Designing an antibody Fv against a Diorhovirus thioredoxin

The target is a thioredoxin from Diorhovirus. Its site spans a helix face, a neighbouring strand and several loops, mixing hydrophobic and charged side chains.

Target sequence: MTVALIRTKGCQGCNIMVDILMQVVKAYAGSSGISFLIFDKTDVPNVILQYLGIKDFPTLVITSFERIVFDEEVVNCTLPKCKGDYFTILEGTQRYVDVTAAIEKYR

Starting antibody Fv: VH: QVQLQESGGDLVKPGGSLRLSCAASGFTISDFSMNWVRQAPGKGLEWLSSIRPAGGTTNYADSVKGRFTISRDNAKNSLYLQMNSLRAEDTAVYYCARFTGIIVAGKGEAYWGQGTLVTVSS VL: QSALTQPPSASGSPGQSVTISCTGTSSDIGLYNSVSWYQQHPGKAPKLMIYEVSYRASGVPDRFSGSKSGNTASLTVSGLQAEDEADYFCSSEDEDYNWVFGGGTKLTVL

Modelled complex:
Amino acid sequence: MTVALIRTKGCQGCNIMVDILMQVVKAYAGSSGISFLIFDKTDVPNVILQYLGIKDFPTLVITSFERIVFDEEVVNCTLPKCKGDYFTILEGTQRYVDVTAAIEKYR
Amino acid sequence: QVQLQESGGDLVKPGGSLRLSCAASGFTISDFSMNWVRQAPGKGLEWLSSIRPAGGTTNYADSVKGRFTISRDNAKNSLYLQMNSLRAEDTAVYYCARFTGIIVAGKGEAYWGQGTLVTVSS
Amino acid sequence: QSALTQPPSASGSPGQSVTISCTGTSSDIGLYNSVSWYQQHPGKAPKLMIYEVSYRASGVPDRFSGSKSGNTASLTVSGLQAEDEADYFCSSEDEDYNWVFGGGTKLTVL
Repeated sequence: MTVALIRTKGCQGCNIMVDILMQVVKAYAGSSGISFLIFDKTDVPNVILQYLGIKDFPTLVITSFERIVFDEEVVNCTLPKCKGDYFTILEGTQRYVDVTAAIEKYR
Repeated sequence: QVQLQESGGDLVKPGGSLRLSCAASGFTISDFSMNWVRQAPGKGLEWLSSIRPAGGTTNYADSVKGRFTISRDNAKNSLYLQMNSLRAEDTAVYYCARFTGIIVAGKGEAYWGQGTLVTVSS
Repeated sequence: QSALTQPPSASGSPGQSVTISCTGTSSDIGLYNSVSWYQQHPGKAPKLMIYEVSYRASGVPDRFSGSKSGNTASLTVSGLQAEDEADYFCSSEDEDYNWVFGGGTKLTVL
């Protein structure tokens, strides 16, 4: 499973979410099968952002994919419900407990 | 094990051209932002250029913009720097580097090659 | 020339703490959290010590710490050891996705 933060420059909420994600990483240090990643928005193709419905930053993407490179596997699901089945999209600044709750949904 | 190895440093005359190569092993070069940095003898580090993952957006320092071109060959897992219109002030050790671009959170890693010397002199 | 300003030298005795400053602008340090610190020993490539202002790179001991306030980032080395004698460079990614380095600080252990 992958937990990916997508951030952009000039974003105060993004800085808060980096710090929260680092706390989450620490809490899951003994866990296997979880990858924690940080992407700048410019490293995510616009077609992927549009497909996932991502309009605001920060955004946390949680997925059952073991490794996320924003490529064809992200867009291969053509059904709207795939966002709920393959991806949980949390837009805006999240609380630590909401991030951990979203992670536990996939375990 | 991650390794970066530069090659192609040489003695060239002002106005000449040179192409530097950087072979990557232990990771897929297209998954990461890659950079060229130089260090003139006895001086500090100067960032020159980057190429980002997926789509390959490039950026250049003003000192080299229009003269230097960064590229990569994913099939060869290699990074390149084409240097044209070389000047005496381009004399330096040239490093390729993987900064902490796409970060595996909680795992801060950066990798630099050993460097290759470019000398621009009459 | 470097957009980030560092003192050219710093010194301390073994066991003491030393702080190295790195001053930029709002467009590289003030508004963004992409500051890194590198250690470079003579004849060696730089080694990442700190990334994202305050996070230690893999294998870096707790006595290295980073922070920022306004447009100034700081590297603090506590419990100073002989092997800490090196050049230290700060770097940041600016608002245009260009990287910039500081001029470097030579740390001497007395």

All structures and binding effects here are inferred by computation, not measured. Residues are numbered sequentially along each chain, not by an antibody scheme.

1. Does heavy-chain A54G + A105G weaken or strengthen association with the target? Prediction: it weakens it greatly. Heavy-chain Ala105, in CDR-H3, rests against target Met22, Phe36 and Ile38 and pairs its backbone with Phe36, while heavy-chain Ala54 grazes target Asp43. The candidate has no reliable pose. Glycine removes packing surface and loosens loops, and either effect could be responsible.

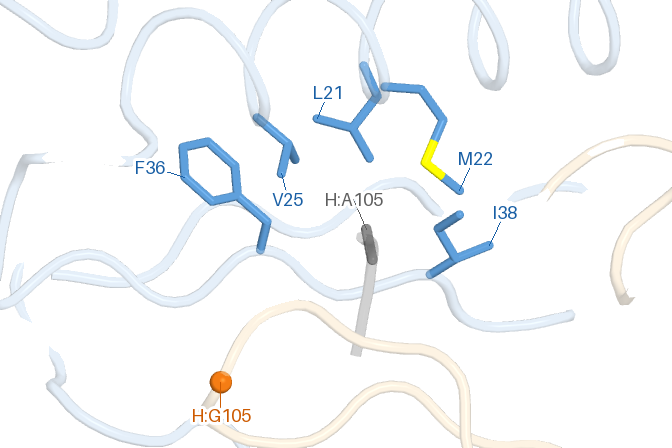
Heavy-chain A105G laid onto the earlier pose near target Met22, Phe36 and Ile38, with the old side chain gray, the new residue orange and the target blue. Throughout, dashed lines are the polar contacts of just the one model drawn; the text follows the consensus of the predictions, so the two can differ.

2. Will the target be bound less tightly after heavy-chain I102R + light-chain Y32E + Y97D? Prediction: yes, far less tightly. Heavy-chain Ile102 meets target Phe39, both light-chain tyrosines lie against target Lys9, and light-chain Tyr97 also contacts target Thr42 and hydrogen-bonds to Asp40. Replacing these packing groups with charges leaves no dependable placement, and no single change can be blamed.

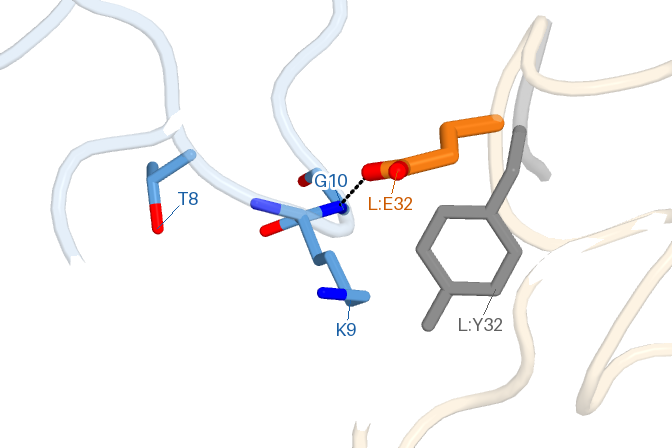
Light-chain Y32E beside target Thr8, Lys9 and Gly10.

3. Claim: heavy-chain P53R + light-chain E95S binds better than the starting design. Agree or disagree? Prediction: agree, it binds better. In CDR-H2, heavy-chain Pro53 simply leans on target Asp43. Arginine reaches both Asp43 and Val69 and hydrogen-bonds to their backbones, while heavy-chain Ala54 settles against Asp43. Light-chain position 95 only brushes target Lys9 before and after, so arginine seems the likelier contributor. Both changes carry forward.

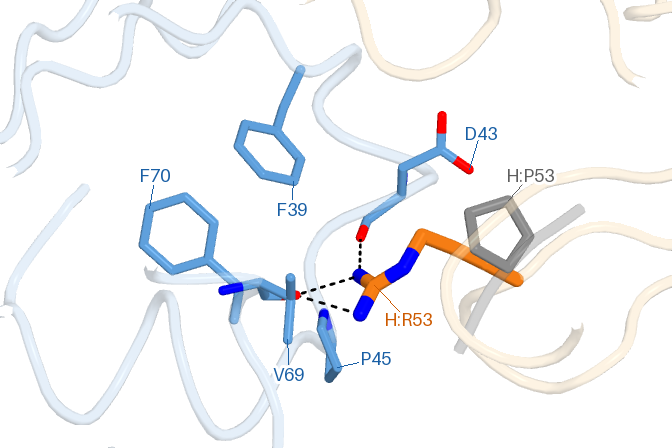
Heavy-chain P53R with target Phe39, Asp43 and Val69.

4. Does heavy-chain R52M + light-chain L31Y + E52W do anything to binding at all? Prediction: yes, it weakens it severely. Heavy-chain Arg52 forms a salt bridge with target Asp43 and a hydrogen bond to Thr42. Light-chain Glu52 pairs with target Arg7, and light-chain Leu31 skims target Gly10. Neither methionine nor tryptophan can keep a salt bridge, which may explain why no convincing complex emerges.

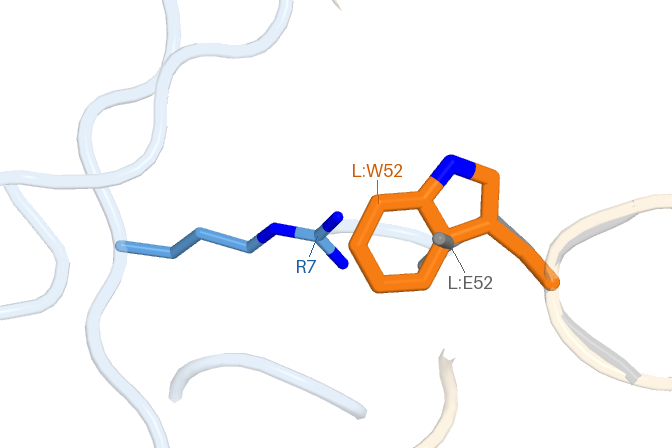
Light-chain E52W laid onto the earlier pose beside target Arg7.

5. Does heavy-chain G101S + light-chain Y32R improve recognition of the target? Prediction: no, recognition worsens. Heavy-chain Ser101, like glycine, hardly reaches target Ile38. Light-chain Arg32 keeps tyrosine's contact with target Lys9 and adds Gly10. Heavy-chain Ile102 gains target Asp43, but light-chain Tyr97 loses its packing against target Lys9. A positive charge beside that lysine is plausibly unwelcome.

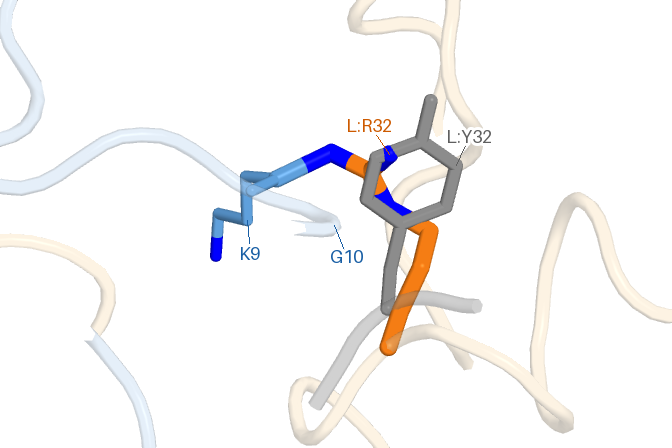
Light-chain Y32R with target Lys9 and Gly10.

6. Does heavy-chain G101Y + light-chain N33D weaken or strengthen the association? Prediction: it weakens it greatly. Heavy-chain Gly101 makes only glancing contact with target Ile38 and Asp43, while light-chain Asn33, in CDR-L1, sits against Asn15 on the target helix. One change adds bulk and the other charge. With no trustworthy pose, the contacts cannot say which matters.

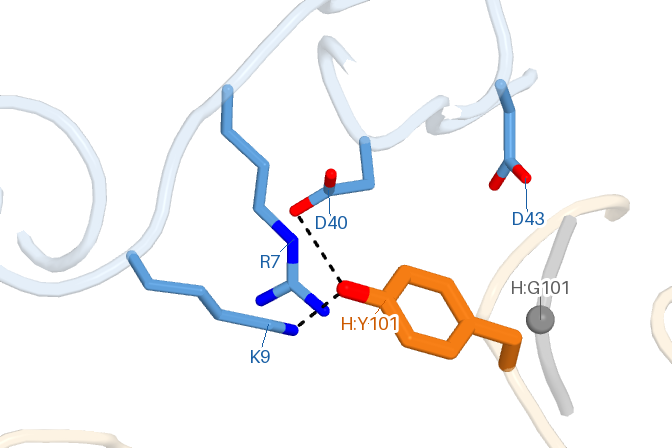
Heavy-chain G101Y with target Arg7, Lys9, Asp40 and Asp43.

7. Will the target be held less tightly after heavy-chain I103N + light-chain Y97H? Prediction: yes, much less tightly. Heavy-chain Ile103 lies against target Ile38, their backbones hydrogen-bonded, and polar asparagine probably suits that neighbour poorly. In light-chain CDR-L3, histidine may be too short to reproduce tyrosine's bond to target Asp40. The candidate's placement is too uncertain to confirm either idea.

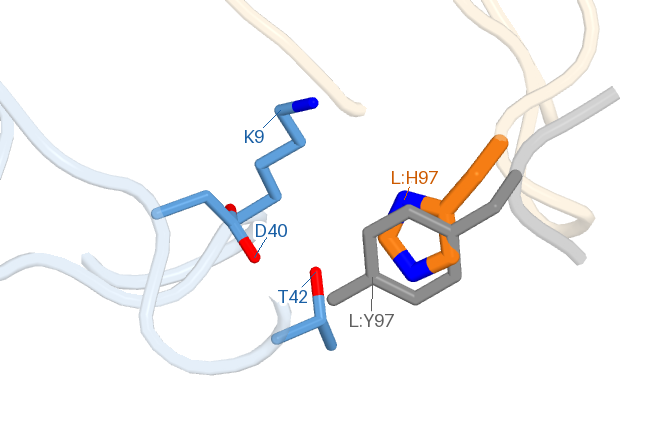
Light-chain Y97H with target Lys9, Asp40 and Thr42.

8. Claim: light-chain Y55I + Y97Q binds better than the best design so far. Agree or disagree? Prediction: disagree; it binds far worse. Light-chain Tyr55, in CDR-L2, hydrogen-bonds to target Asp19 and covers Met22, much as light-chain Tyr97 serves target Asp40 and Lys9. Neither replacement combines a ring with a hydroxyl, perhaps the reason no settled pose appears.

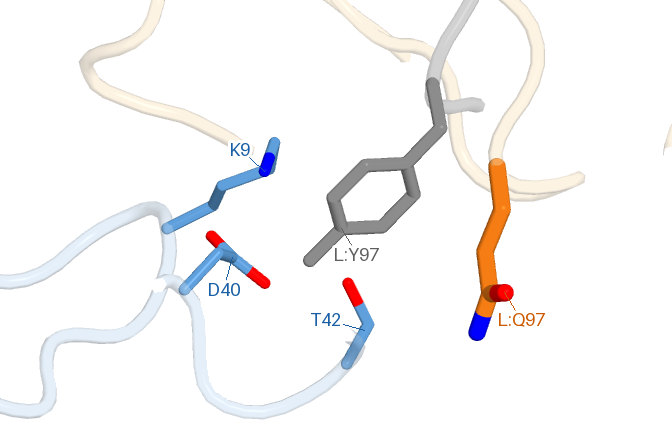
Light-chain Y97Q with target Lys9, Asp40 and Thr42.

9. Does heavy-chain R53N + light-chain Y51G affect binding at all? Prediction: yes, it weakens it sharply. Asparagine probably cannot span the backbones of target Asp43 and Val69 as heavy-chain Arg53 does. Glycine removes the ring that light-chain Tyr51, a framework residue, sets against target Met22. The candidate cannot be placed reliably, and either loss could matter.

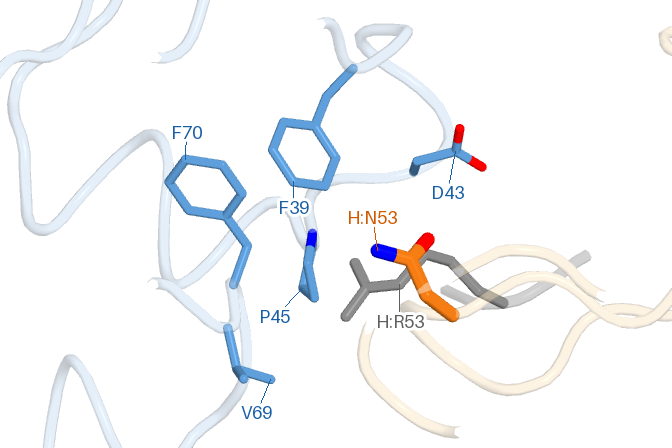
Heavy-chain R53N with target Phe39, Asp43 and Val69.

10. Does light-chain Y32D + S54K confer better recognition of the target? Prediction: yes, recognition improves. Light-chain Asp32 trades tyrosine's packing against target Lys9 for a salt bridge. Light-chain Lys54 pairs with target Asp19, where serine makes no lasting contact. Light-chain Glu93 also gains a backbone hydrogen bond with target Lys9, although heavy-chain Asp31 slips off target Val69. Complementary charges probably explain the gain, but their shares are unknown. Both changes carry forward.

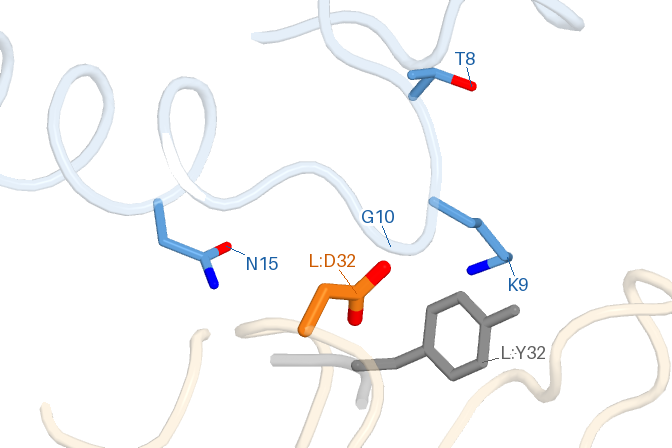
Light-chain Y32D with target Lys9, Gly10 and Asn15.

11. Does light-chain Y51E + Y55L weaken or strengthen the association? Prediction: it weakens it greatly. Light-chain Glu51 loses tyrosine's contact with target Met22. Light-chain Leu55 touches target Val18 and Met22 but cannot keep the hydrogen bond to Asp19. Heavy-chain Val104 also leaves target Leu37, and heavy-chain Ala105 leaves target Met22 and Ile38, suggesting that one or both tyrosines help seat CDR-H3.

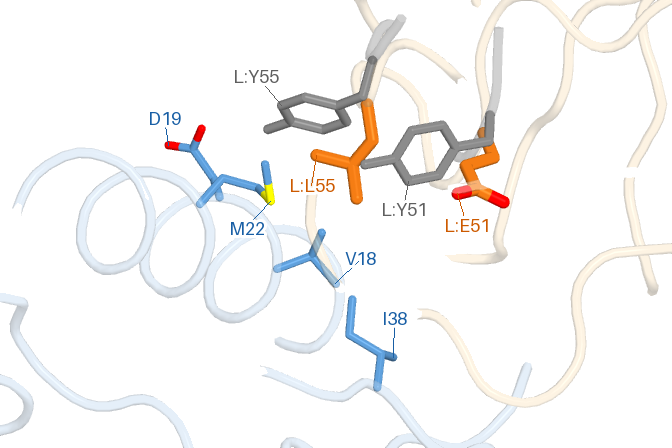
Light-chain Y51E + Y55L with target Val18, Asp19, Met22 and Ile38.

12. Will the target be bound less tightly after light-chain E93W + Y97R? Prediction: yes, far less tightly. Light-chain Trp93 keeps glutamate's packing and backbone bond with target Lys9 but forfeits the salt bridge. Light-chain Arg97 gives up target Lys9 and Asp40 and merely grazes Thr42. Heavy-chain Arg52 loses its bridge to target Asp43, and heavy-chain Ile103 its packing against target Ile38, so the disturbance appears to spread across both chains.

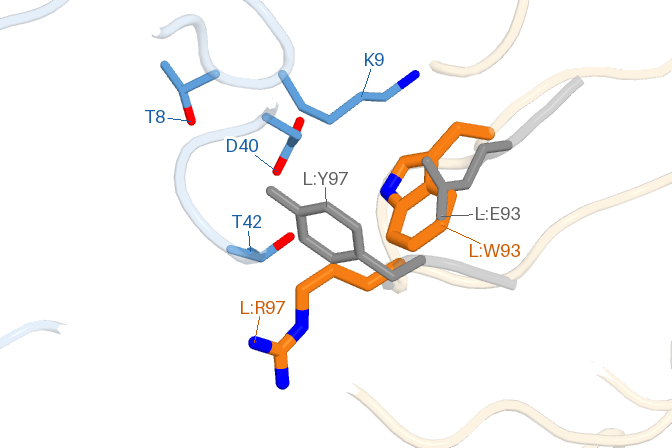
Light-chain E93W + Y97R with target Lys9, Asp40 and Thr42.

13. Claim: heavy-chain A54L + light-chain Y55G binds better than the best design so far. Agree or disagree? Prediction: disagree; it binds worse. Heavy-chain Ala54 fits against target Asp43 and Pro45, whereas leucine keeps only Pro45. Light-chain Gly55 abandons target Asp19 and Met22. Heavy-chain Ser33 loses a hydrogen bond to target Asp43, and CDR-H3 loses packing against target Leu37 and Ile38. The added bulk and the missing ring may both contribute.

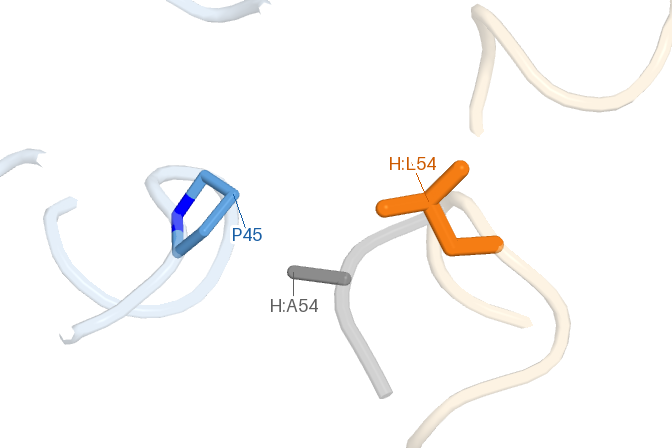
Heavy-chain A54L beside target Pro45, with the old binder laid onto the new pose.

14. Does heavy-chain G101Y + K107I + E109M do anything to binding? Prediction: yes, it strengthens it. Where glycine scarcely reaches the target, heavy-chain Tyr101 pairs its backbone with target Ile38, lies against Phe39 and Asp43, and hydrogen-bonds to Asp43. Heavy-chain Ile107 meets target Ile38, which lysine does not, while heavy-chain position 109 has no steady contact either way. The loop seems to shift along the strand: heavy-chain Ile102 moves from target Phe39 to Leu37, replacing heavy-chain Val104, and heavy-chain Ile103 yields its backbone bond with target Ile38 while gaining Leu21 and Met22. Since G101Y also appears in candidate 6, any benefit apparently depends on the accompanying changes. All three carry forward.

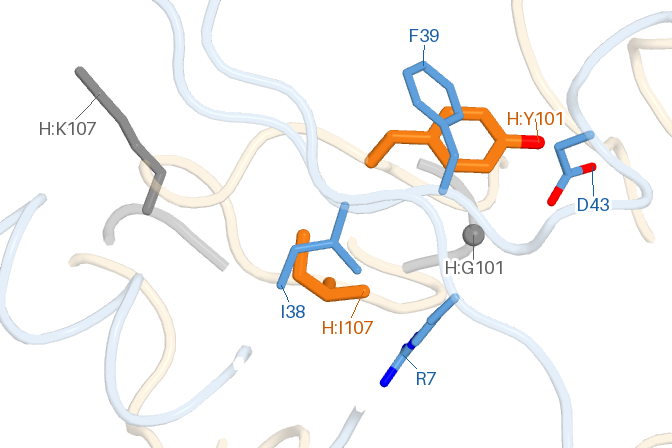
Heavy-chain G101Y + K107I with target Ile38, Phe39 and Asp43, the old binder laid onto the new pose.

15. Does heavy-chain D31W + Y101I + light-chain Y97L improve recognition? Prediction: no, recognition worsens greatly. Heavy-chain Asp31, in CDR-H1, forms a salt bridge with target Arg67, though it sits near the like charge of target Asp71. Tryptophan removes both interactions. Isoleucine and leucine cannot supply the tyrosines' side-chain hydrogen bonds to target Asp43 and Asp40. No credible pose results, possibly because these polar anchors disappear together.

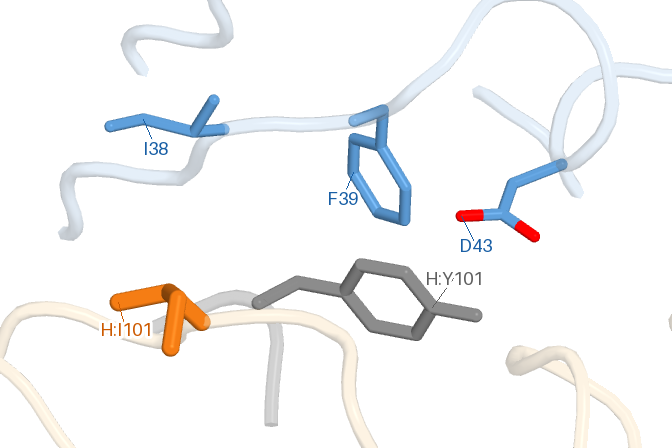
Heavy-chain Y101I with target Ile38, Phe39 and Asp43.

The best design overall is candidate 14, predicted to bind far better than the start, with a confidently modelled interface. It carries heavy-chain P53R + G101Y + K107I + E109M and light-chain Y32D + S54K + E95S.

Final design: VH: QVQLQESGGDLVKPGGSLRLSCAASGFTISDFSMNWVRQAPGKGLEWLSSIRRAGGTTNYADSVKGRFTISRDNAKNSLYLQMNSLRAEDTAVYYCARFTYIIVAGIGMAYWGQGTLVTVSS VL: QSALTQPPSASGSPGQSVTISCTGTSSDIGLDNSVSWYQQHPGKAPKLMIYEVKYRASGVPDRFSGSKSGNTASLTVSGLQAEDEADYFCSSEDSDYNWVFGGGTKLTVL

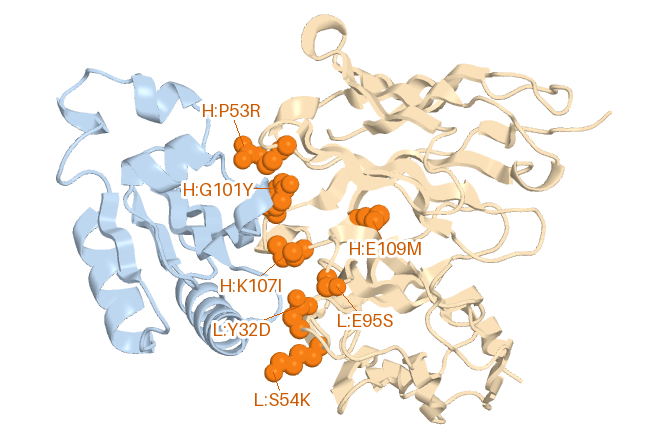
The whole final complex, with the target pale blue, the binder pale orange and side chains that differ from the start as orange spheres.

What, then, does this target want? The predictions favor a hydrophobic CDR-H3, with heavy-chain Ile102, Ile103 and Ile107 covering the target's strand and adjoining helix, and the backbones of heavy-chain Tyr101 and Ile103 paired with target Ile38 and Phe36.

Around that core they favor opposite charges: light-chain Asp32 and Glu93 for target Lys9, light-chain Glu52 for target Arg7, light-chain Lys54 for target Asp19, heavy-chain Arg52 for target Asp43, and heavy-chain Asp31 for target Arg67. They also favor a long hydrogen-bond donor at heavy-chain position 53, and tyrosines that both pack and bond to target aspartates at light-chain positions 55 and 97 and heavy-chain position 101.

The predictions disfavor removing those tyrosines or light-chain Tyr51, breaking salt bridges, putting glycine at packing positions, and placing positive charge beside target Lys9. Because every candidate combines changes, each single-position preference remains an inference.